Q: A lysine sits near the start of a helix, just past a glycine-rich loop, in a GCN5-related N-acetyltransferase from Exiguobacterium. How does this antibody Fv meet it?

Target: MMEITSGTTEDGQWIREQLIAYNRQHVPATLFTETEPYCFLAWDEDEQLLGGVTASYVWNHLQVHFLWVDPENRIGGTGKQLMAKIESIAEEKSCSKILLDTFSFQAPGFYEKLGFEEYGRLPDHPAEGQTQYFFVKHL

Starting Fv: VH: EVQLVQSGAEVKKPGSSVKVSCKASGYNFTDYAMHWVRQAPGQGLEWIGEIVPKTDKTKYNQKFKDRATLTVDKSTSTAYMELSSLRSEDTAVYYCARWVDPLDPDEEDVWGQGTLVTVSS VL: DIQMTQSPSSVSASVGDRVTITCKASQSVDDDLAWYQQKPGKSPKLLIYKGGILQSGVPSRFSDSGSGTDFTLTISSLQPEDFATYFCQQEDYDYSTFGGGTKVEIK

In silico complex, binder last:
């Protein structure tokens, strides 16, 4: 008779390792690279933080996690320059794509202007009337 | 200086088509979406649609979806709006616009000067 | 689609008066409402970007308030150059709609 129990964080790591071992049988070895995190910050001439972006290099793509531009920032183009740095890293790593998701109350149109394309959405998420968008830029 | 310069006024017969051009200068044309808006005499603004030059992706107001076509020519930094099956109620000033982005809110919105399209028998 | 109902359609006021213009959305738009000024024969000019961001060169006598469905534009002390028509705009990723406009006339 099967029994289901709660596990620890260490049990979870062991399960992850089993899945990785299975994936190695199905995914080309050249895609198994160490995950590399990136964080880029934009500063003005007075050392005031204008914004920042975080991403991870995983397999053959970059996953953007967060992009933030100070709403009080009066220097135009900060978001575009931070994303240009992300694209530069993706080119250096020979990535096939960049992935991200964003919400309707953030700036989905910004990514679209940079050549990202919506490949999915979750309506009424996290709340009614809001939408989560999923974007990809093929390189 | 960022500028959007539109083609000149047009007089059209009902049932025909019109194609309005919008030439952009002073910025990287493919980095911004282009919006199209019209204003009938004595009335408010009505959004027609949007095109993203980098991907050619379009979005349309449902009212215009079957009659409007938005295109771009990236080599000349020019956007086009074509409206077919014209009726007298399509008489309006047609604008192209590059709107402020949430992540660059201190950039100005830029509008073309407008193109009067008159549809009369 | 979200409809924007703007009122009044016109207002007559004197220099120095406080003028308020309202805009009501048919469903919640959070704080994603912008305000435009348009003078006769001219293209619209953005005054207040969504989230209440006053645009460069726009006098501080212009302000907005509200969220969800009910929004107001306030001109705290009307000046002669404020004679114009004002529009609200909601902008969503998929579409945009404008209010019908409010003509402000200086007595």
């Amino acid at each position: 008779m099967m029994e289901i129990t709660s596990g620890t964080t260490e049990d979870g790591q062991w399960i992850r390792e089993q899945l990785i071992a299975y994936n190695r049988q199905h995914v080309p070895a050249t895609l198994f690279t160490e995950t590399e995190p990136y964080c880029f910050l934009a500063w003005d001439e007075d050392e005031q933080l204008l914004g920042g972006v975080t991403a991870s290099y995983v397999w053959n793509h970059l996953q953007v996690h967060f992009l933030w531009v100070d709403p009080e920032n009066r220097i135009g183009g900060t978001g575009k320059q931070l994303m240009a740095k992300i694209e530069s890293i993706a080119e250096e790593k020979s990535c096939s794509k960049i992935l991200l998701d964003t919400f309707s109350f953030q700036a989905p149109g910004f990514y679209e202007k940079l050549g990202f394309e919506e490949y999915g959405r979750l309506p009424d998420h996290p709340a009614e009337g809001q939408t989560q968008y999923f974007f990809v830029k093929h390189l | 200086e960022v500028q959007l310069v539109q083609s000149g006024a047009e007089v059209k017969k009902p049932g025909s088509s019109v194609k309005v051009s919008c030439k952009a200068s002073g910025y990287n044309f493919t980095d911004y979406a282009m919006h199209w808006v019209r204003q009938a005499p004595g009335q408010g603004l009505e959004w027609i649609g949007e095109i993203v030059p980098k991907t050619d992706k379009t979005k349309y107001n449902q009212k215009f979806k079957d009659r409007a076509t938005l295109t771009v020519d990236k080599s000349t930094s020019t956007a086009y709006m074509e409206l077919s099956s014209l009726r007298s109620e399509d008489t309006a000033v047609y604008y192209c616009a590059r709107w402020v982005d949430p992540l660059d809110p201190d950039e100005e919105d830029v509008w073309g000067q407008g193109t009067l399209v008159t549809v009369s028998s | 689609d979200i409809q924007m109902t703007q009122s009044p359609s016109s207002v007559s006021a004197s220099v120095g008066d406080r003028v308020t213009i309202t805009c009501k959305a048919s469903q919640s738009v959070d704080d994603d409402l912008a305000w435009y000024q348009q003078k006769p024969g001219k293209s619209p000019k953005l005054l207040i970007y969504k989230g209440g961001i006053l645009q460069s060169g726009v006098p501080s006598r212009f302000s907005d308030s509200g969220s969800g469905t009910d929004f107001t534009l306030t001109i705290s002390s009307l000046q002669p150059e404020d004679f114009a028509t004002y529009f609200c705009q909601q902008e969503d990723y998929d579409y945009s709609t404008f209010g019908g406009g409010t003509k402000v006339e200086i007595k």

A: That lysine is K80, which CDR-H1 and CDR-H3 both reach. CDR-H2 and CDR-L3 gather around target E112. All structures and binding effects here are predicted by computation, and none is measured. Numbering is sequential along each chain; antibody residues are marked VH or VL, and unmarked residues are the target's.

Q: What does VH K59Y do?

A: VH K59, in CDR-H2, forms a salt bridge with E112. With tyrosine, computed binding goes down. The new side chain rests against E112 and hydrogen-bonds to it, but a neutral partner probably cannot replace the charge pairing.

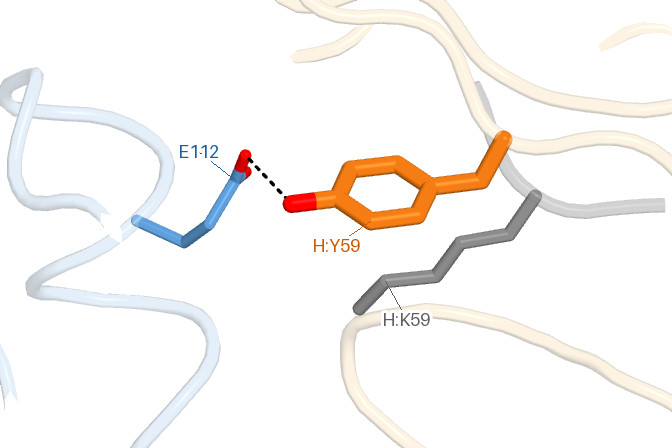
VH K59Y beside E112, with the old side chain gray, the new one orange and the target blue. The close-ups each come from a single predicted structure, whose polar contacts are dashed; some don't hold up in repeat predictions, and the text doesn't count them.

Q: And VH D104R, again from the starting design?

A: VH D104, in CDR-H3, hydrogen-bonds to the backbone of G77 and T78. Arginine is predicted to bind far worse, and no reliable pose emerges. Backbone amides at the start of a helix generally welcome a carboxylate, so a long cation is probably a poor match.

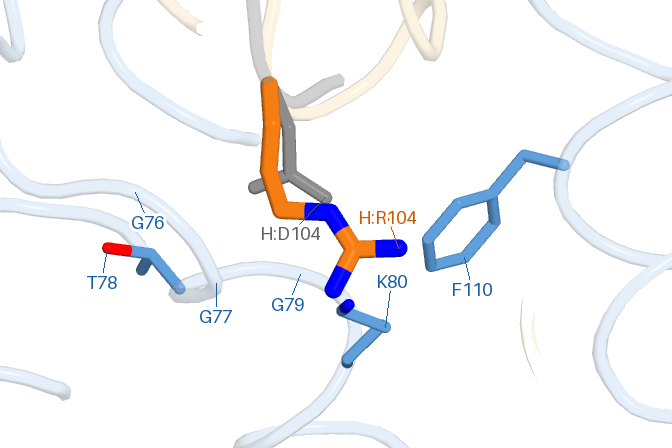
VH D104R, laid onto the earlier pose, near G77, T78 and K80.

Q: What about VH T55L with VL D94Y?

A: VH T55 lies against G115, and VL D94, in CDR-L3, pairs with R121. The combination is computed to be strongly unfavorable. Its contacts are uncertain; losing the salt bridge could be responsible, as could crowding by leucine.

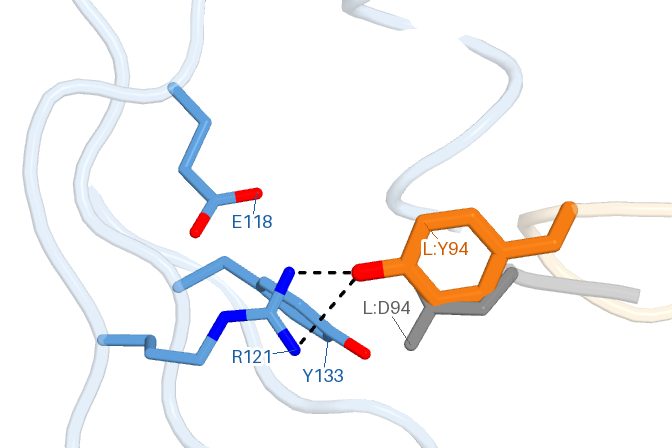
VL D94Y with E118, R121 and Y133.

Q: Suppose VL D94Y comes with VH T30N and VH D101S?

A: Besides the R121 pairing, this involves VH T30, which grazes K113, and VH D101, which contacts F110 and forms a salt bridge with K113. Computed binding drops sharply, leaving no dependable structure. Removing two acids that face basic residues is a plausible cause.

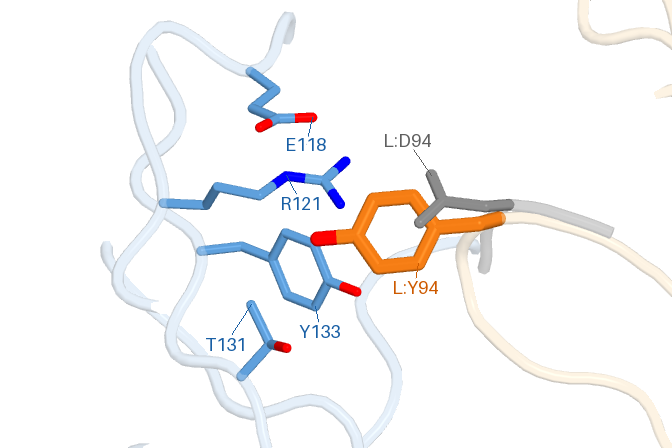
VL D94Y, superimposed on the earlier pose, near E118, R121 and Y133.

Q: How do VH K54I, VH D101M and VL D30T fare?

A: VH K54 touches L114 and G115 near the like-charged K137, VH D101 pairs with K113, and VL D30 skims F105 and Q130. This step is predicted to be very damaging. The Fv cannot be placed with confidence, so the lost charge facing K113 is only a suspect.

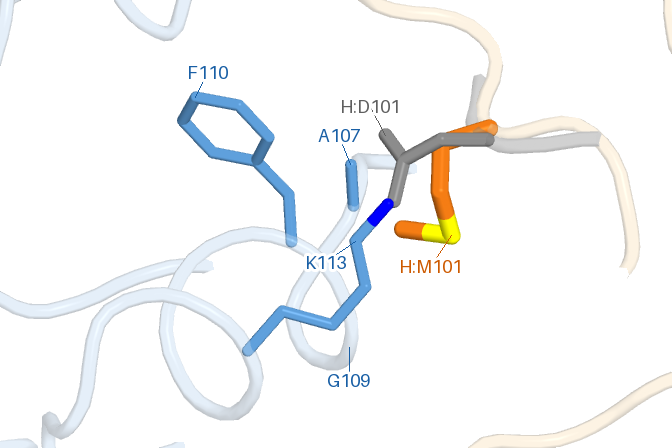
VH D101M with A107, F110 and K113.

Q: And VH K54Q, VH D101K and VH D104Q?

A: The original residues meet L114 and G115, F110 and K113, and the G77 and T78 backbone, respectively. The variant is predicted to bind much worse, with its pose unresolved. CDR-H3 probably needs its negative charge beside the target's lysines, though no substitution is isolated.

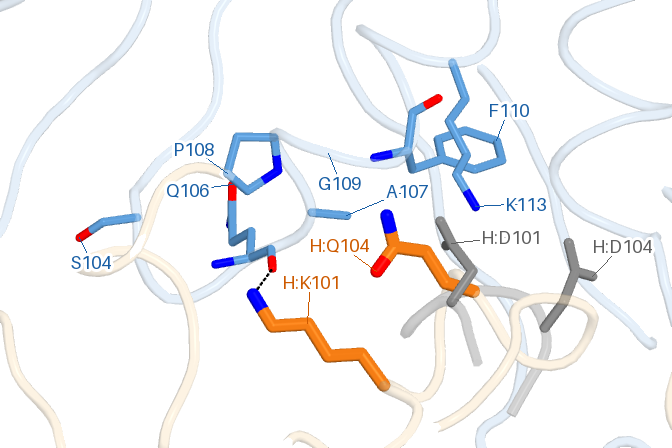
VH D104Q and VH D101K with Q106, F110 and K113.

Q: What happens with VL D94E alone?

A: The aspartate pairs with R121, and lengthening it leaves computed binding about the same. Glutamate keeps that salt bridge, suggesting that either acid serves. The starting design remains the running best.

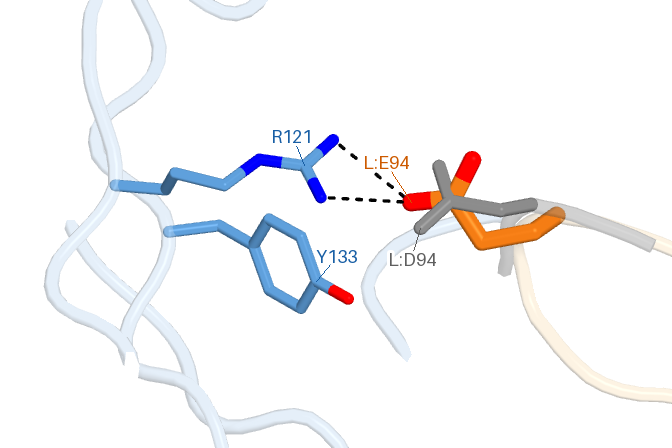
VL D94E beside R121 and Y133.

Q: What about VH Y32D?

A: This CDR-H1 tyrosine hydrogen-bonds to K80. Aspartate is predicted to improve binding, and the variant becomes the running best. It forms salt bridges with both K80 and K113, so the gain likely comes from one acid serving two lysines. VH L103 also picks up contacts with G79 and Y111.

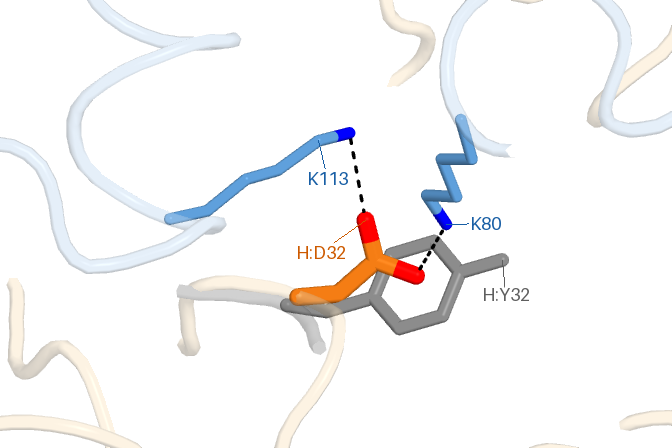
VH Y32D with K80 and K113.

Q: On that background, what do VH D106G and VL G52N do?

A: VH D106, in CDR-H3, leans on R74 and I75, while VL G52, in CDR-L2, has no stable target contact. Computed binding goes up greatly, and both substitutions are carried forward. The glycine only brushes N73, R74 and G76, and the asparagine makes no lasting contact. VH D104 trades a backbone hydrogen bond at G77 for one at K80, and VH D101 loses its K113 bridge. Glycine may let the loop settle differently, but its share of the gain is unknown.

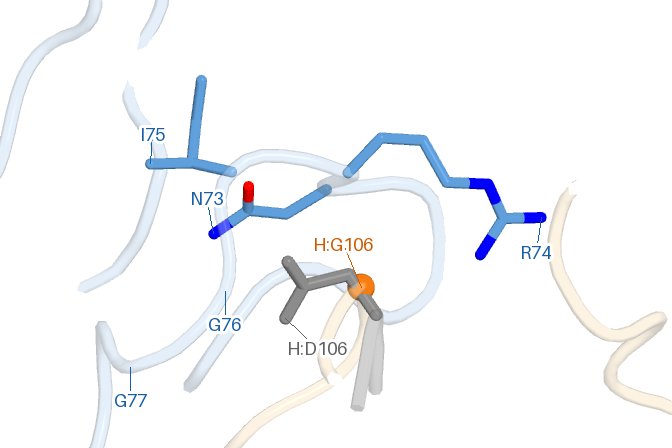
VH D106G beside N73, R74, I75 and G76.

Q: Does VH N28T matter?

A: VH N28, in CDR-H1, has no persistent target partner. Threonine is predicted to be tolerated, without gain, and is not kept. It finds no partner either, which probably explains the indifference.

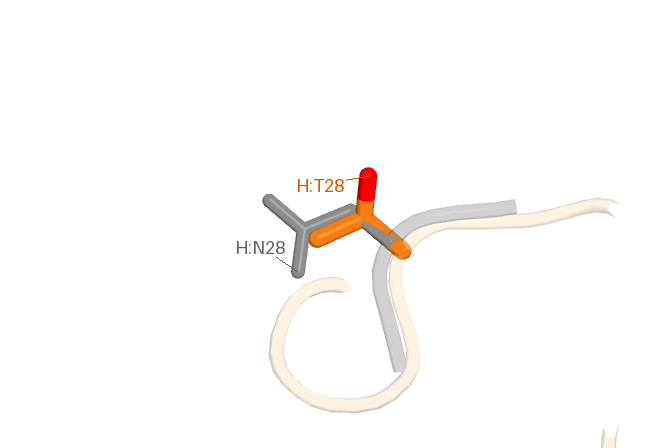
VH N28T, with no target residue close enough to draw.

Q: And VH G106R?

A: The glycine lightly touches the loop around R74. Arginine is predicted to impair binding. It lies against R74, bringing two positive charges together, and repulsion or reduced backbone freedom could account for the cost.

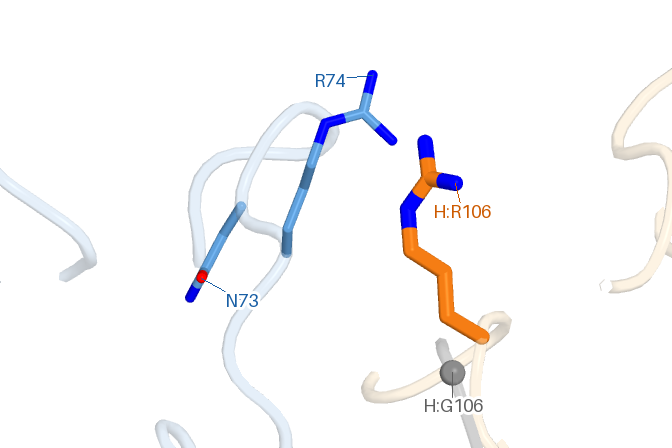
VH G106R near N73 and R74, with the old binder laid onto the new pose.

Q: What of VH D32N, VH P105L and VL D30G together?

A: VH D32 bridges K80 and K113. VH P105 sits against V69 and P71, with a backbone hydrogen bond to G76, and VL D30 now rests on F105. The set is computed to be unfavorable. Asparagine keeps only a hydrogen bond to K80, leucine scarcely reaches P71 and N73, and glycine lets go of F105. Any of these losses could contribute.

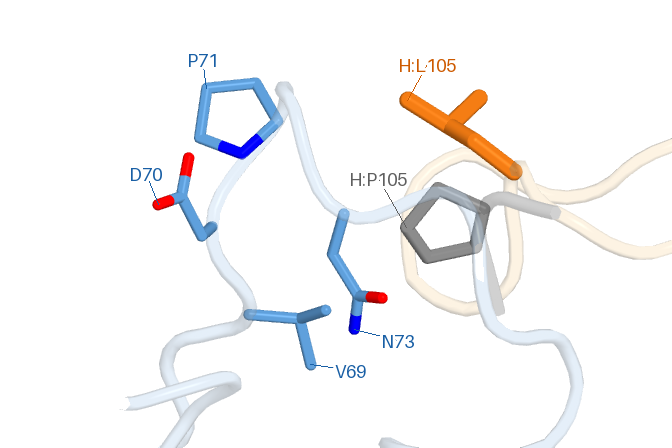
VH P105L with V69, P71 and N73.

Q: How about VH E50I with VH V52W?

A: In CDR-H2, VH E50 sits near the like-charged E112, and VH V52 contacts E112 and K113. Computed binding goes down. Isoleucine removes the charge conflict and tryptophan touches the same residues as valine, but the bridge from VH K59 to E112 disappears. The bulky ring may disturb its neighbors.

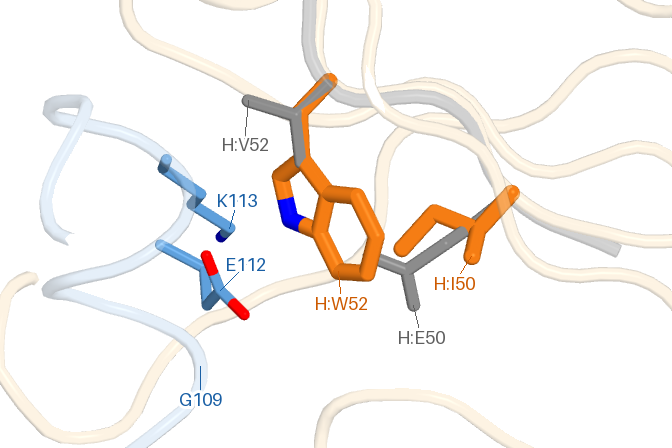
VH V52W and VH E50I with G109, E112 and K113.

Q: What does VH L103K do?

A: This CDR-H3 leucine nestles among L67, V69, A107, F110 and Y111, its backbone hydrogen-bonded to G79. Lysine is predicted to bind about equally well, so leucine stays. Lysine retains the L67, F110 and G79 contacts and adds a hydrogen bond to the Q106 backbone. Its hydrocarbon stem seems to stand in partly for leucine.

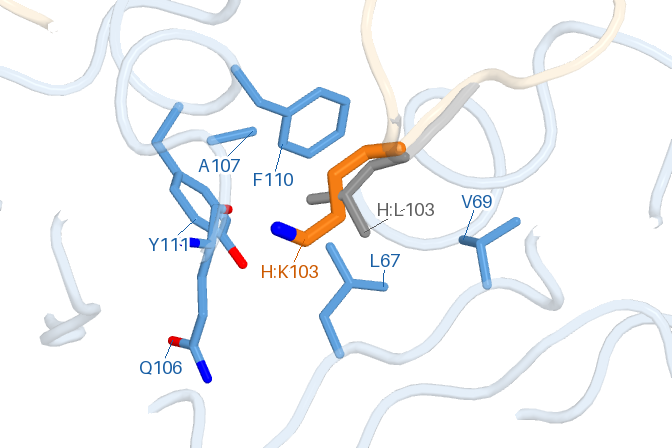
VH L103K among L67, V69, Q106 and F110.

Q: And VH K59D with VH P105I?

A: The lysine pairs with E112, while the proline meets V69, P71 and G76. This step is predicted to be damaging. Aspartate puts a negative charge beside E112, isoleucine contacts R74 instead of the proline's partners, and VH D104 loses its salt bridges to K80 and K113. Repulsion and a shifted loop may both contribute.

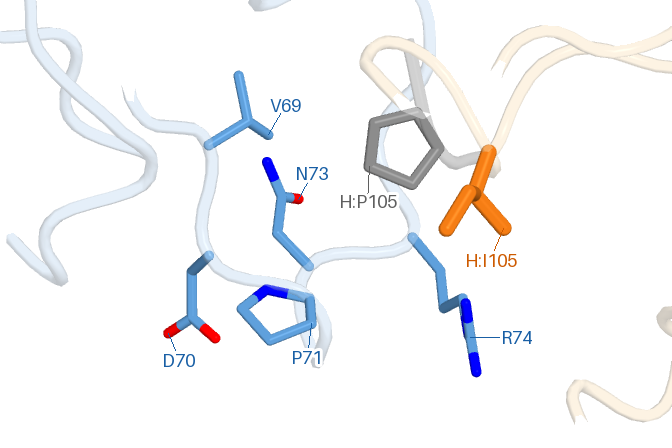
VH P105I with V69, P71 and R74.

Q: What about VH D31G?

A: VH D31, in CDR-H1, lies against K80. Computed binding is essentially unchanged, and the running best stands. Glycine makes only glancing contact with K80, K113 and L114, which suggests that the aspartate adds little.

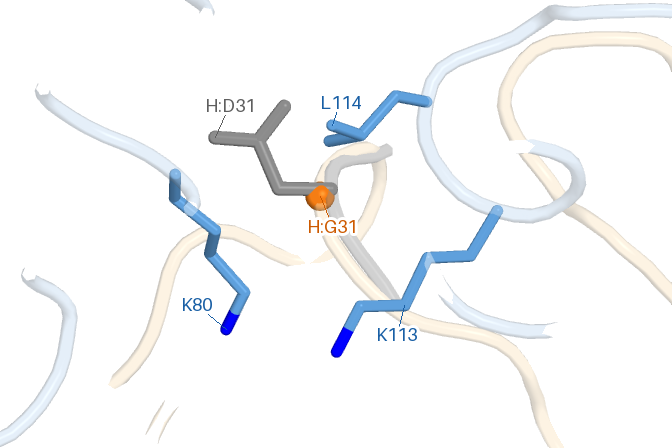
VH D31G near K80, K113 and L114.

Q: How do VH D32E, VL V29I and VL D32N fare?

A: VH D32 pairs with K80 and K113. In CDR-L1, VL V29 makes no sustained contact, and VL D32 grazes S104 and Q106. The combination is predicted to be advantageous and becomes the running best. Glutamate keeps both salt bridges, isoleucine has no steady partner, and asparagine hydrogen-bonds to the S104 backbone. That bond or the longer acid might help, but their effects cannot be separated.

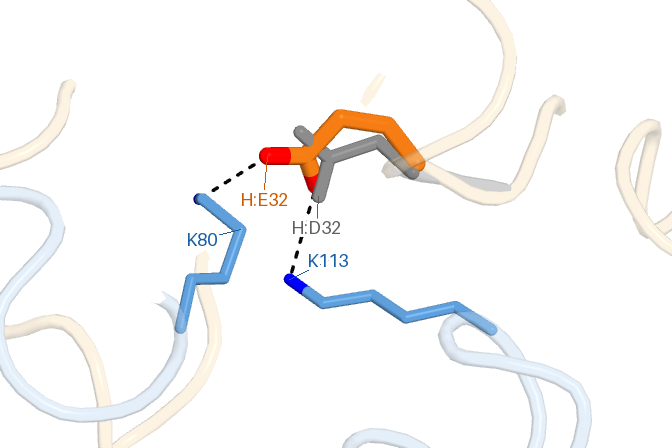
VH D32E with K80 and K113.

Q: Which design is best overall?

A: That last one, which is predicted to bind far better than the start. It carries VH Y32E, VH D106G, VL V29I, VL D32N and VL G52N.

Final Fv: VH: EVQLVQSGAEVKKPGSSVKVSCKASGYNFTDEAMHWVRQAPGQGLEWIGEIVPKTDKTKYNQKFKDRATLTVDKSTSTAYMELSSLRSEDTAVYYCARWVDPLDPGEEDVWGQGTLVTVSS VL: DIQMTQSPSSVSASVGDRVTITCKASQSIDDNLAWYQQKPGKSPKLLIYKGNILQSGVPSRFSDSGSGTDFTLTISSLQPEDFATYFCQQEDYDYSTFGGGTKVEIK

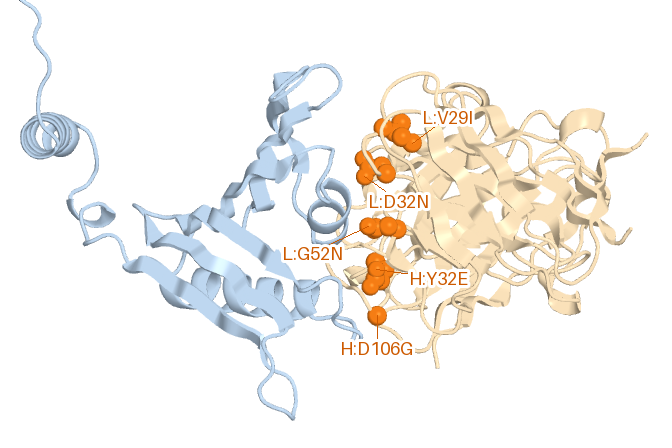
The final complex, with the target pale blue, the binder pale orange and side chains that differ from the start as orange spheres.

Q: So what does this target want from a binder?

A: The predictions favor acids around K80 and K113, at VH 32, VH 101 and VH 104, with VH D104 also gripping the backbone where the K80 helix begins. VH E107 pairs with K80 too, and VL Y93 covers P108, Y133 and F135, though neither is varied. Elsewhere they favor lysine at VH 59 facing E112, either acid at VL 94 facing R121, and leucine or lysine at VH 103 against L67 and F110. Proline at VH 105, glycine at VH 106 and asparagine at VL 32 belong to the preferred design, with support mostly from combined substitutions.

They disfavor arginine at VH 104 or VH 106 and giving up the positive charge at VH 59. Combinations that remove the acid at VH 101 or VL 94, or put tryptophan at VH 52, are also predicted to bind worse.